# Nanobody mutations against a Bacillota cobalt transporter

Target, a cobalt transporter from Bacillota (possibly a single domain): MHDDHTHIHEHEHTHDHCSCGEKQAQSSDENLALLNYMLEHNRHHGEDLHELYHSLESAGKAGEAKLVAEAIHYYDHGNEKLAEALKLLGGK

Starting nanobody, numbered sequentially rather than by an antibody scheme: QVQLVESGGGLVQAGGSLRLSCGASGTTLSKYVSGWYRQASGKQRELVASIDIYGSTLYADSVKGRFTISRDNAKNTVYLQMNSLKPEDTAVYYCKAFRYRSRGLEDYWGQGTQVTVSS

Here is the predicted structure of the unmutated complex.
């Protein structure tokens, strides 16, 4: 089974007959991709929350809008932390 | 270049007050989440207060009721009014502004201002 985990590399072409080391690199790439996906999803969700805030304001629902704005504020800090984690993993 | 510059720190007696200012150049703070962080000697930097684009505010539990964050968009400045100061508030206070966009995290830090509260 084991003898070589030399097969998958960070080269342009990776082959599945390479070693376990390349599988570890692939797993790290998957974590980076997942974190990017989550942050992009959160960015789009945030757009919906901003739209909800403005809709509630327009409807005269000031108390409700204030709570949504507060929620957005917490999301912003959460996304900051996720973005910092992304930078540590070698992301943008 | 974006630059954040803090001022207003200093030495004050316990029970006293200070107002910190964070002036920005090269960008418009009203488009960012802005906040004050502090780092006491030997401690990790911690969030003290934050204000977002809608004017929503958040405070660390240890400063609620004593500190007030505000923003003056015309002066492009964020303030921290610190009342009822305690020796435990002694730290370097940093201003930060951030936002996360499709291009990634955009964040800026000031250089910090020392606040020392004597008993």
């Amino acid at each position: 089974m084991h003898d070589d985990h030399t097969h998958i590399h960070e080269h342009e072409h990776t082959h599945d007959h390479c070693s376990c080391g390349e599988k570890q690199a692939q797993s790290s790439d998957e974590n980076l991709a997942l974190l990017n996906y989550m942050l992009e999803h959160n960015r789009h969700h945030g757009e919906d929350l901003h739209e909800l805030y403005h809709s509630l304001e327009s409807a005269g629902k000031a108390g409700e809008a204030k709570l949504v704005a507060e929620a957005i504020h917490y999301y912003d800090h959460g996304n900051e932390k996720l973005a910092e984690a992304l930078k540590l993993l070698g992301g943008k | 270049q974006v630059q954040l510059v803090e001022s207003g720190g200093g030495l004050v007696q316990a029970g006293g007050s200070l107002r910190l200012s964070c002036g920005a150049s090269g960008t418009t703070l009203s488009k960012y989440v802005s906040g004050w962080y502090r780092q006491a000697s030997g401690k990790q930097r911690e969030l003290v207060a934050s204000i977002d684009i809608y004017g929503s505010t958040l405070y660390a539990d240890s400063v609620k009721g004593r500190f007030t964050i505000s923003r003056d968009n015309a002066k492009n400045t964020v303030y921290l009014q610190m009342n009822s100061l305690k020796p435990e508030d002694t730290a370097v206070y940093y201003c930060k502004a951030f936002r996360y966009r499709s291009r990634g995290l955009e964040d800026y830090w000031g250089q910090g201002t020392q606040v020392t509260v004597s008993s």

All structures are computed models, and the binding outcomes drawn from them are predictions, not measurements.

## CDR2 and CDR3 beside target H73 and R43

The first mutant carries D52R in CDR2, where the aspartate packs against target H73 and lies near the like charge of target D76. Judged against the working design, initially the starting nanobody, its predicted hold is far looser, and it is set aside. No reliable binding pose emerges. Arginine could in principle pair with D76, but may be too long for the site.

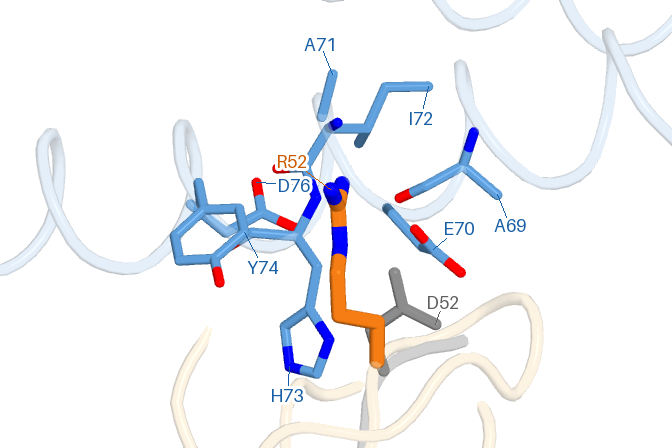
D52R is overlaid on the working design's pose near target H73 and D76, with the old side chain gray, the new one orange and target residues blue. The close-ups each come from a single predicted structure, whose polar contacts are dashed; some don't hold up in repeat predictions, and the text doesn't count them.

S102Y replaces a CDR3 serine that rests against target R43. The modeled complex appears much less stable than that of the working design. With no dependable pose to inspect, crowding by the ring is only a possible explanation.

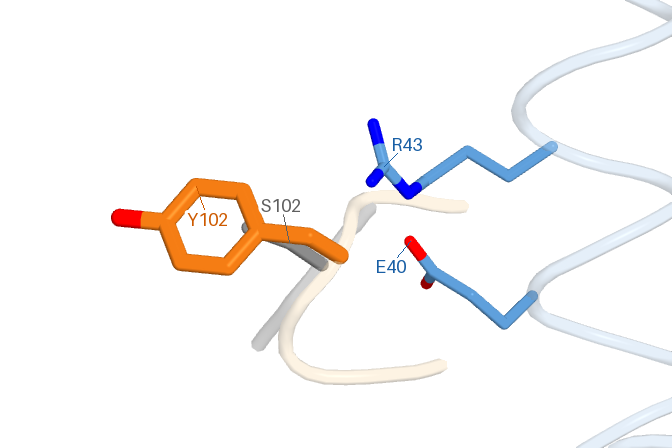
S102Y is overlaid on the working design's pose near target E40 and R43.

## The CDR2 tyrosine and the CDR1 valine

Y54F removes the hydroxyl from a CDR2 tyrosine that hydrogen-bonds to target H50 and H54 and packs against target H50, Y53 and A69. The prediction flags a loss of affinity. Phenylalanine keeps the packing and adds target I72, but both hydrogen bonds disappear, suggesting that the hydroxyl is worth more than the added nonpolar contact.

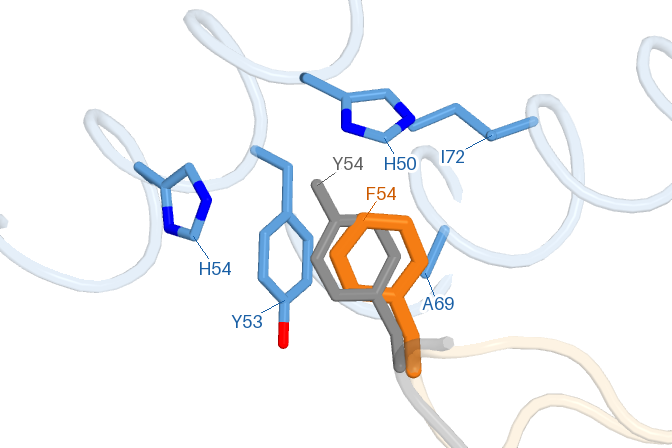
Y54F is shown with target H50, Y53, H54, A69 and I72.

Y54A removes both that hydroxyl and the ring lying against target H50, Y53 and A69. The net result is much poorer predicted binding. Alanine makes no lasting contact with the target. Since phenylalanine costs less, the ring probably contributes in its own right.

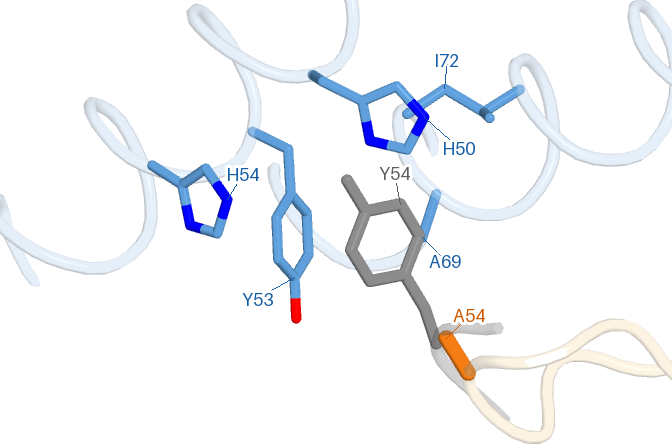
Y54A is shown with target H50, Y53, H54, A69 and I72.

V33I adds one carbon to a CDR1 valine that packs against target D76. Once it is introduced, the nanobody becomes a far weaker binder in the prediction. Its placement on the target is uncertain, so contacts cannot explain the loss, although space here may be tight.

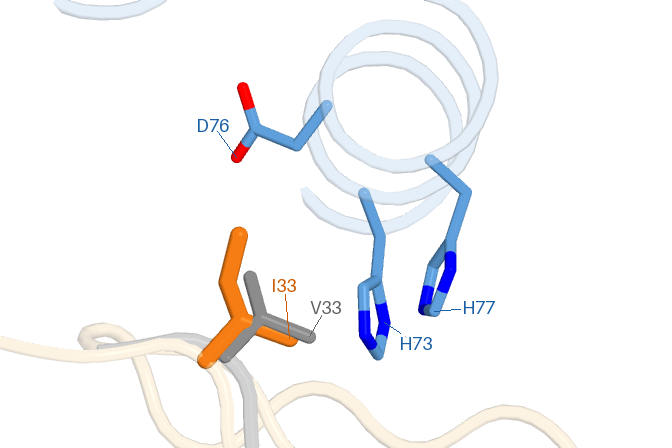
V33I is shown with target H73, D76 and H77.

## Around target R43, H73 and Y74

S102L puts leucine in place of the CDR3 serine beside target R43. With this mutation, binding is expected to weaken sharply. The model settles on no convincing pose. Both aromatic and aliphatic replacements fare badly, which suggests that this part of the loop needs a small residue.

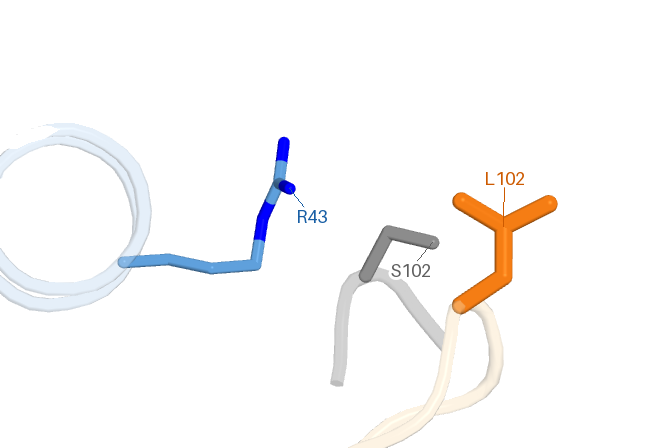
S102L is overlaid on the working design's pose beside target R43.

L58H changes a CDR2 leucine that lies against target H73 and Y74. Relative to the working design, the mutant's predicted grip is much looser. No trustworthy pose is found. A more polar imidazole may cover the two target rings less well than leucine does.

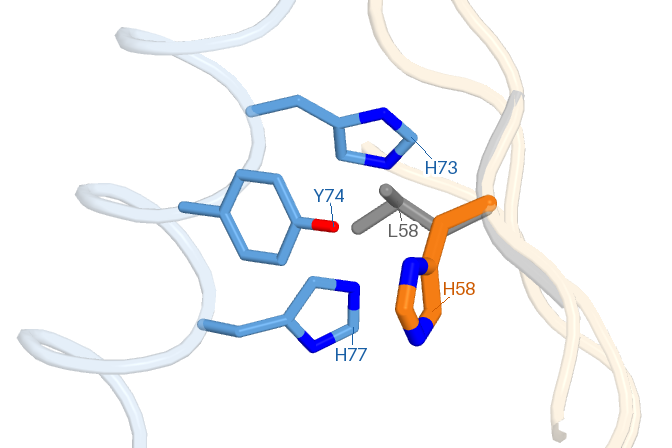
L58H is overlaid on the working design's pose near target H73, Y74 and H77.

S56G removes the side chain of a CDR2 serine that packs against target H73 and forms both side-chain and backbone hydrogen bonds with it. The computed complex appears less stable than the working design's. Glycine only grazes H73, and binder Y54 loses contact with target A69. Binder D52 gains a hydrogen bond to H73 and no longer sits near target D76, but this apparently does not make up for the serine's bonds.

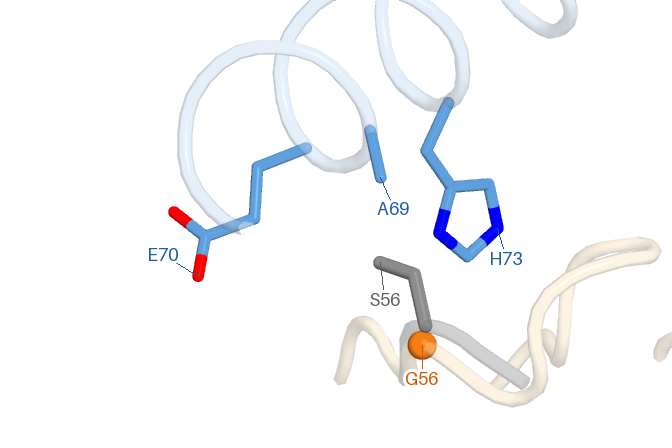
S56G is shown with target A69, E70 and H73.

## The CDR3 aromatics and the histidine-rich helix

Y100K replaces a CDR3 tyrosine that packs against target L39 and A83. The prediction points to a large loss of affinity. The pose shifts, and the lysine lies against target R43 instead. Binder K96 loses its salt bridge to target E84, binder S102 leaves R43, and binder D107 moves away from the like charge of E84. Trading nonpolar packing for a positive charge beside arginine is a likely cause.

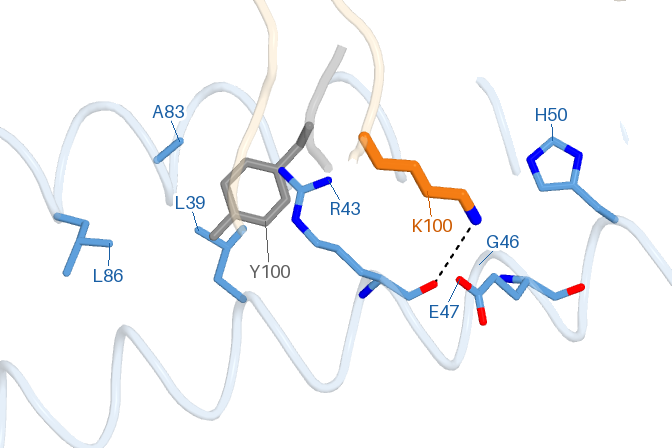
Y100K is shown with target L39, R43 and A83.

F98W enlarges a CDR3 phenylalanine that sits against target D76, H77 and E80. Overall, predicted binding is poorer. Tryptophan keeps H77 and E80 but loses D76, while binder Y100 picks up target N79. The larger ring probably fits this stretch of helix less closely.

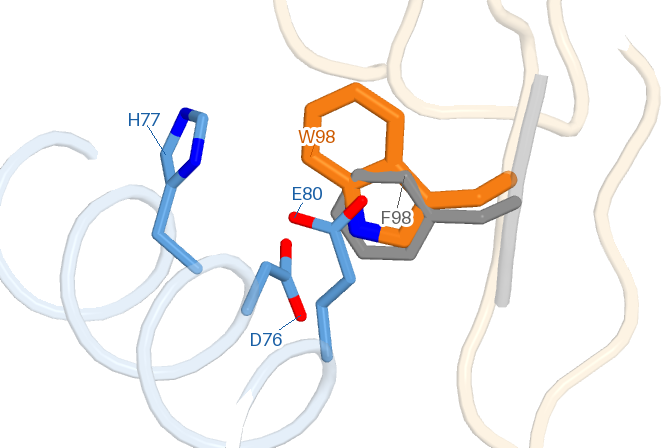
F98W is shown with target D76, H77 and E80.

L58K puts a charge on the CDR2 position that covers target H73 and Y74. The mutation makes the nanobody a much weaker predicted binder. As with histidine, no credible pose results, consistent with a need for a nonpolar side chain against these rings.

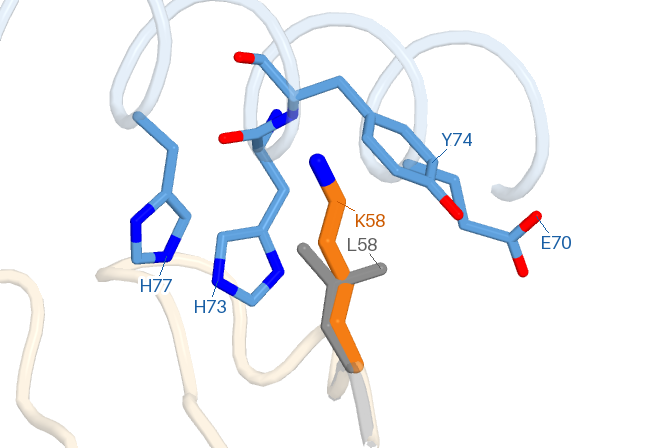
L58K is overlaid on the working design's pose near target E70, H73, Y74 and H77.

F98K exchanges the CDR3 ring on target D76, H77 and E80 for a flexible, positive side chain. If it is introduced, binding is predicted to fall steeply. The complex cannot be modeled with confidence. Despite the two nearby acids, the site seems to favor phenylalanine's shape over an opposite charge.

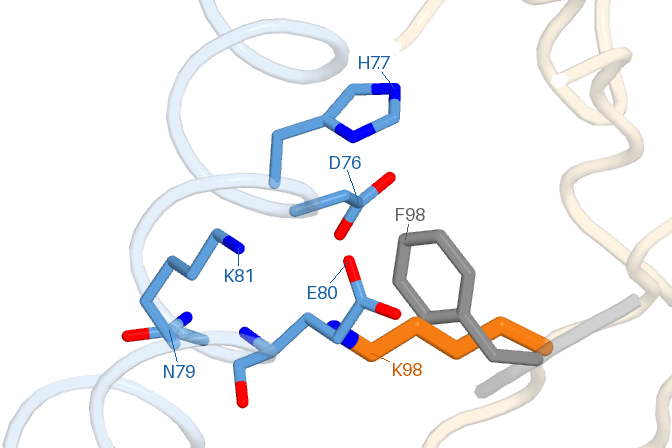
F98K is overlaid on the working design's pose near target D76, H77 and E80.

R101T shortens and neutralizes a CDR3 arginine that only brushes target R43. Its modeled hold on the target is far looser than the working design's. No reliable pose is obtained, and the arginine's marginal contact does not explain so large a loss.

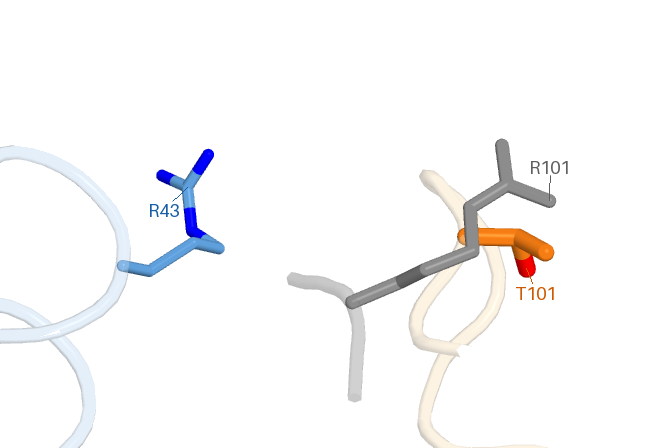
R101T is overlaid on the working design's pose beside target R43.

## CDR1 and CDR2 facing target H73 and D76

V33L lengthens the CDR1 valine that touches target D76. With leucine, the predicted complex appears less stable than the working design's. The new side chain reaches target H73 and H77 as well as D76, and binder D52 is no longer close to D76. The loss is smaller than with isoleucine, but both results suggest that extra bulk disturbs the fit, even when it adds contacts.

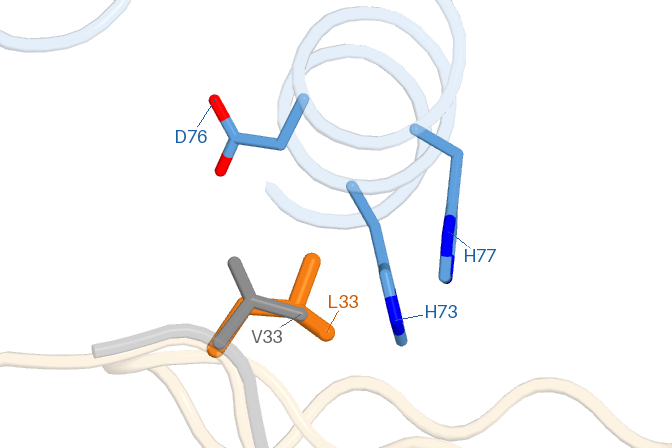
V33L is shown with target H73, D76 and H77.

I51Y replaces a CDR2 isoleucine that has only glancing contact with target H73. The prediction indicates essentially no effect on affinity, and the working design remains the starting sequence. Tyrosine is just as marginal to H73, so this side chain probably contributes little to the interface. Binder D52 again moves away from target D76, with no evident benefit.

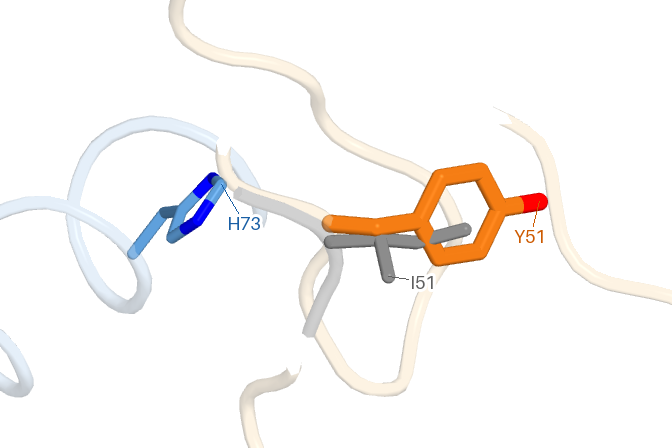
I51Y is shown with target H73.

D52N converts the CDR2 aspartate, which packs against target H73 near the negative charge of target D76, to its amide. The net result is improved predicted binding, and this mutant becomes the working design. Asparagine keeps the H73 packing and hydrogen-bonds to D76 and to the backbone of target A69. It likely succeeds by replacing repulsion with hydrogen bonds at nearly constant size, which arginine cannot do. The new bonds seem important, since other mutants that separate the two acids gain nothing overall.

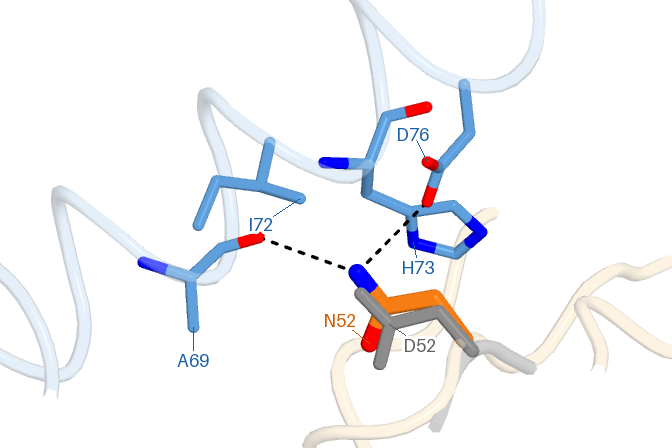
D52N is shown with target A69, I72, H73 and D76.

## CDR3 near target L39 and R43

Y100L, made alongside N52, replaces the CDR3 tyrosine on target L39 and A83 with an aliphatic side chain. Once it is introduced, the nanobody becomes a tighter predicted binder, and the mutation joins the working design. Leucine keeps L39, gives up A83 and packs against target R43 and N79. A compact, uncharged side chain seems to fit here better than tyrosine, without bringing lysine's charge next to R43.

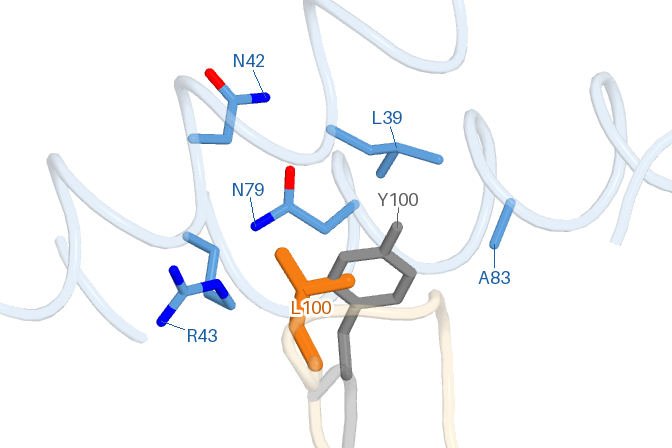
Y100L is shown with target L39, R43, N79 and A83.

R101T is now made in the design carrying N52 and L100, where the CDR3 arginine still scarcely reaches target R43. Binding is expected to stay about the same, and the mutation is not retained. Threonine also makes only slight contact with R43. The contacts do not explain the contrast with its earlier large loss. The background evidently matters, but the roles of N52 and L100 cannot be separated.

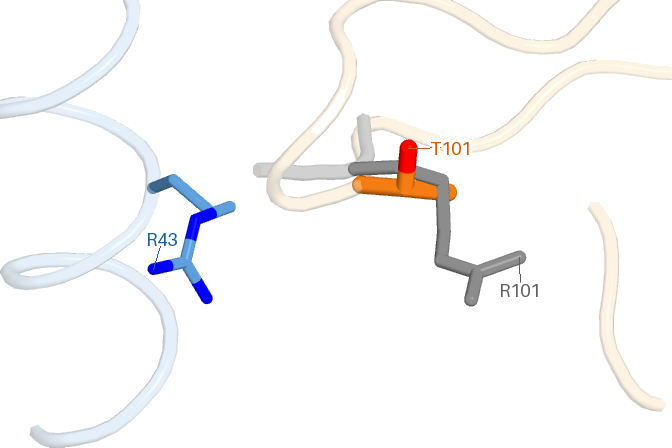
R101T is shown with target R43.

## What the target wants from a binder

The best design combines D52N and Y100L. It is predicted to bind better than the starting nanobody, with moderate confidence in the modeled interface.

Final sequence: QVQLVESGGGLVQAGGSLRLSCGASGTTLSKYVSGWYRQASGKQRELVASINIYGSTLYADSVKGRFTISRDNAKNTVYLQMNSLKPEDTAVYYCKAFRLRSRGLEDYWGQGTQVTVSS

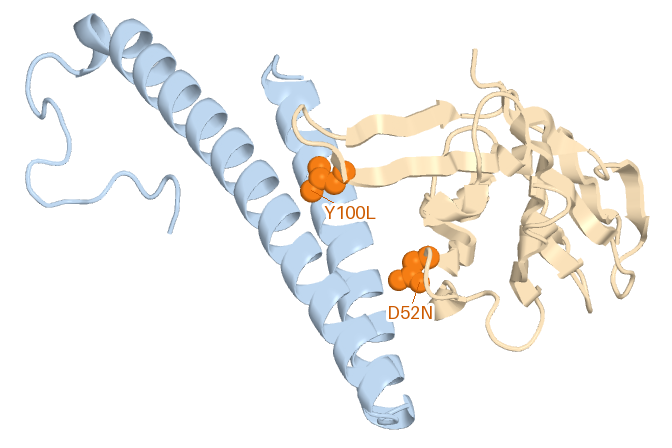
The final complex is shown with the target pale blue, the binder pale orange and the side chains changed by D52N and Y100L as orange spheres.

The predictions favor a close fit along the target helix bearing H73, D76, H77 and E80. In the binder's CDR2, this means a small neutral hydrogen-bond donor at 52, serine at 56 to bond with target H73, and nonpolar leucine at 58 against target H73 and Y74. Binder position 54 favors tyrosine, with its ring on target Y53 and A69 and its hydroxyl bonded to target H50.

Elsewhere in the binder, the models prefer valine at 33, phenylalanine at 98, leucine at 100 against target L39, R43 and N79, and small serine at 102. Several untested binder residues also support the final interface: S50 hydrogen-bonds to target H73 and H77, L47 packs against target H77, and Y37, K96 and L105 meet target E80 through a hydrogen bond, a salt bridge and packing, respectively.

The predictions argue against extra bulk at binder positions 33, 52, 98 and 102, an acid facing target D76, and the loss of the hydroxyl-bearing side chains at 54 and 56. They also disfavor positive charges in place of packing residues at 58, 98 and 100, even where target acids lie close by.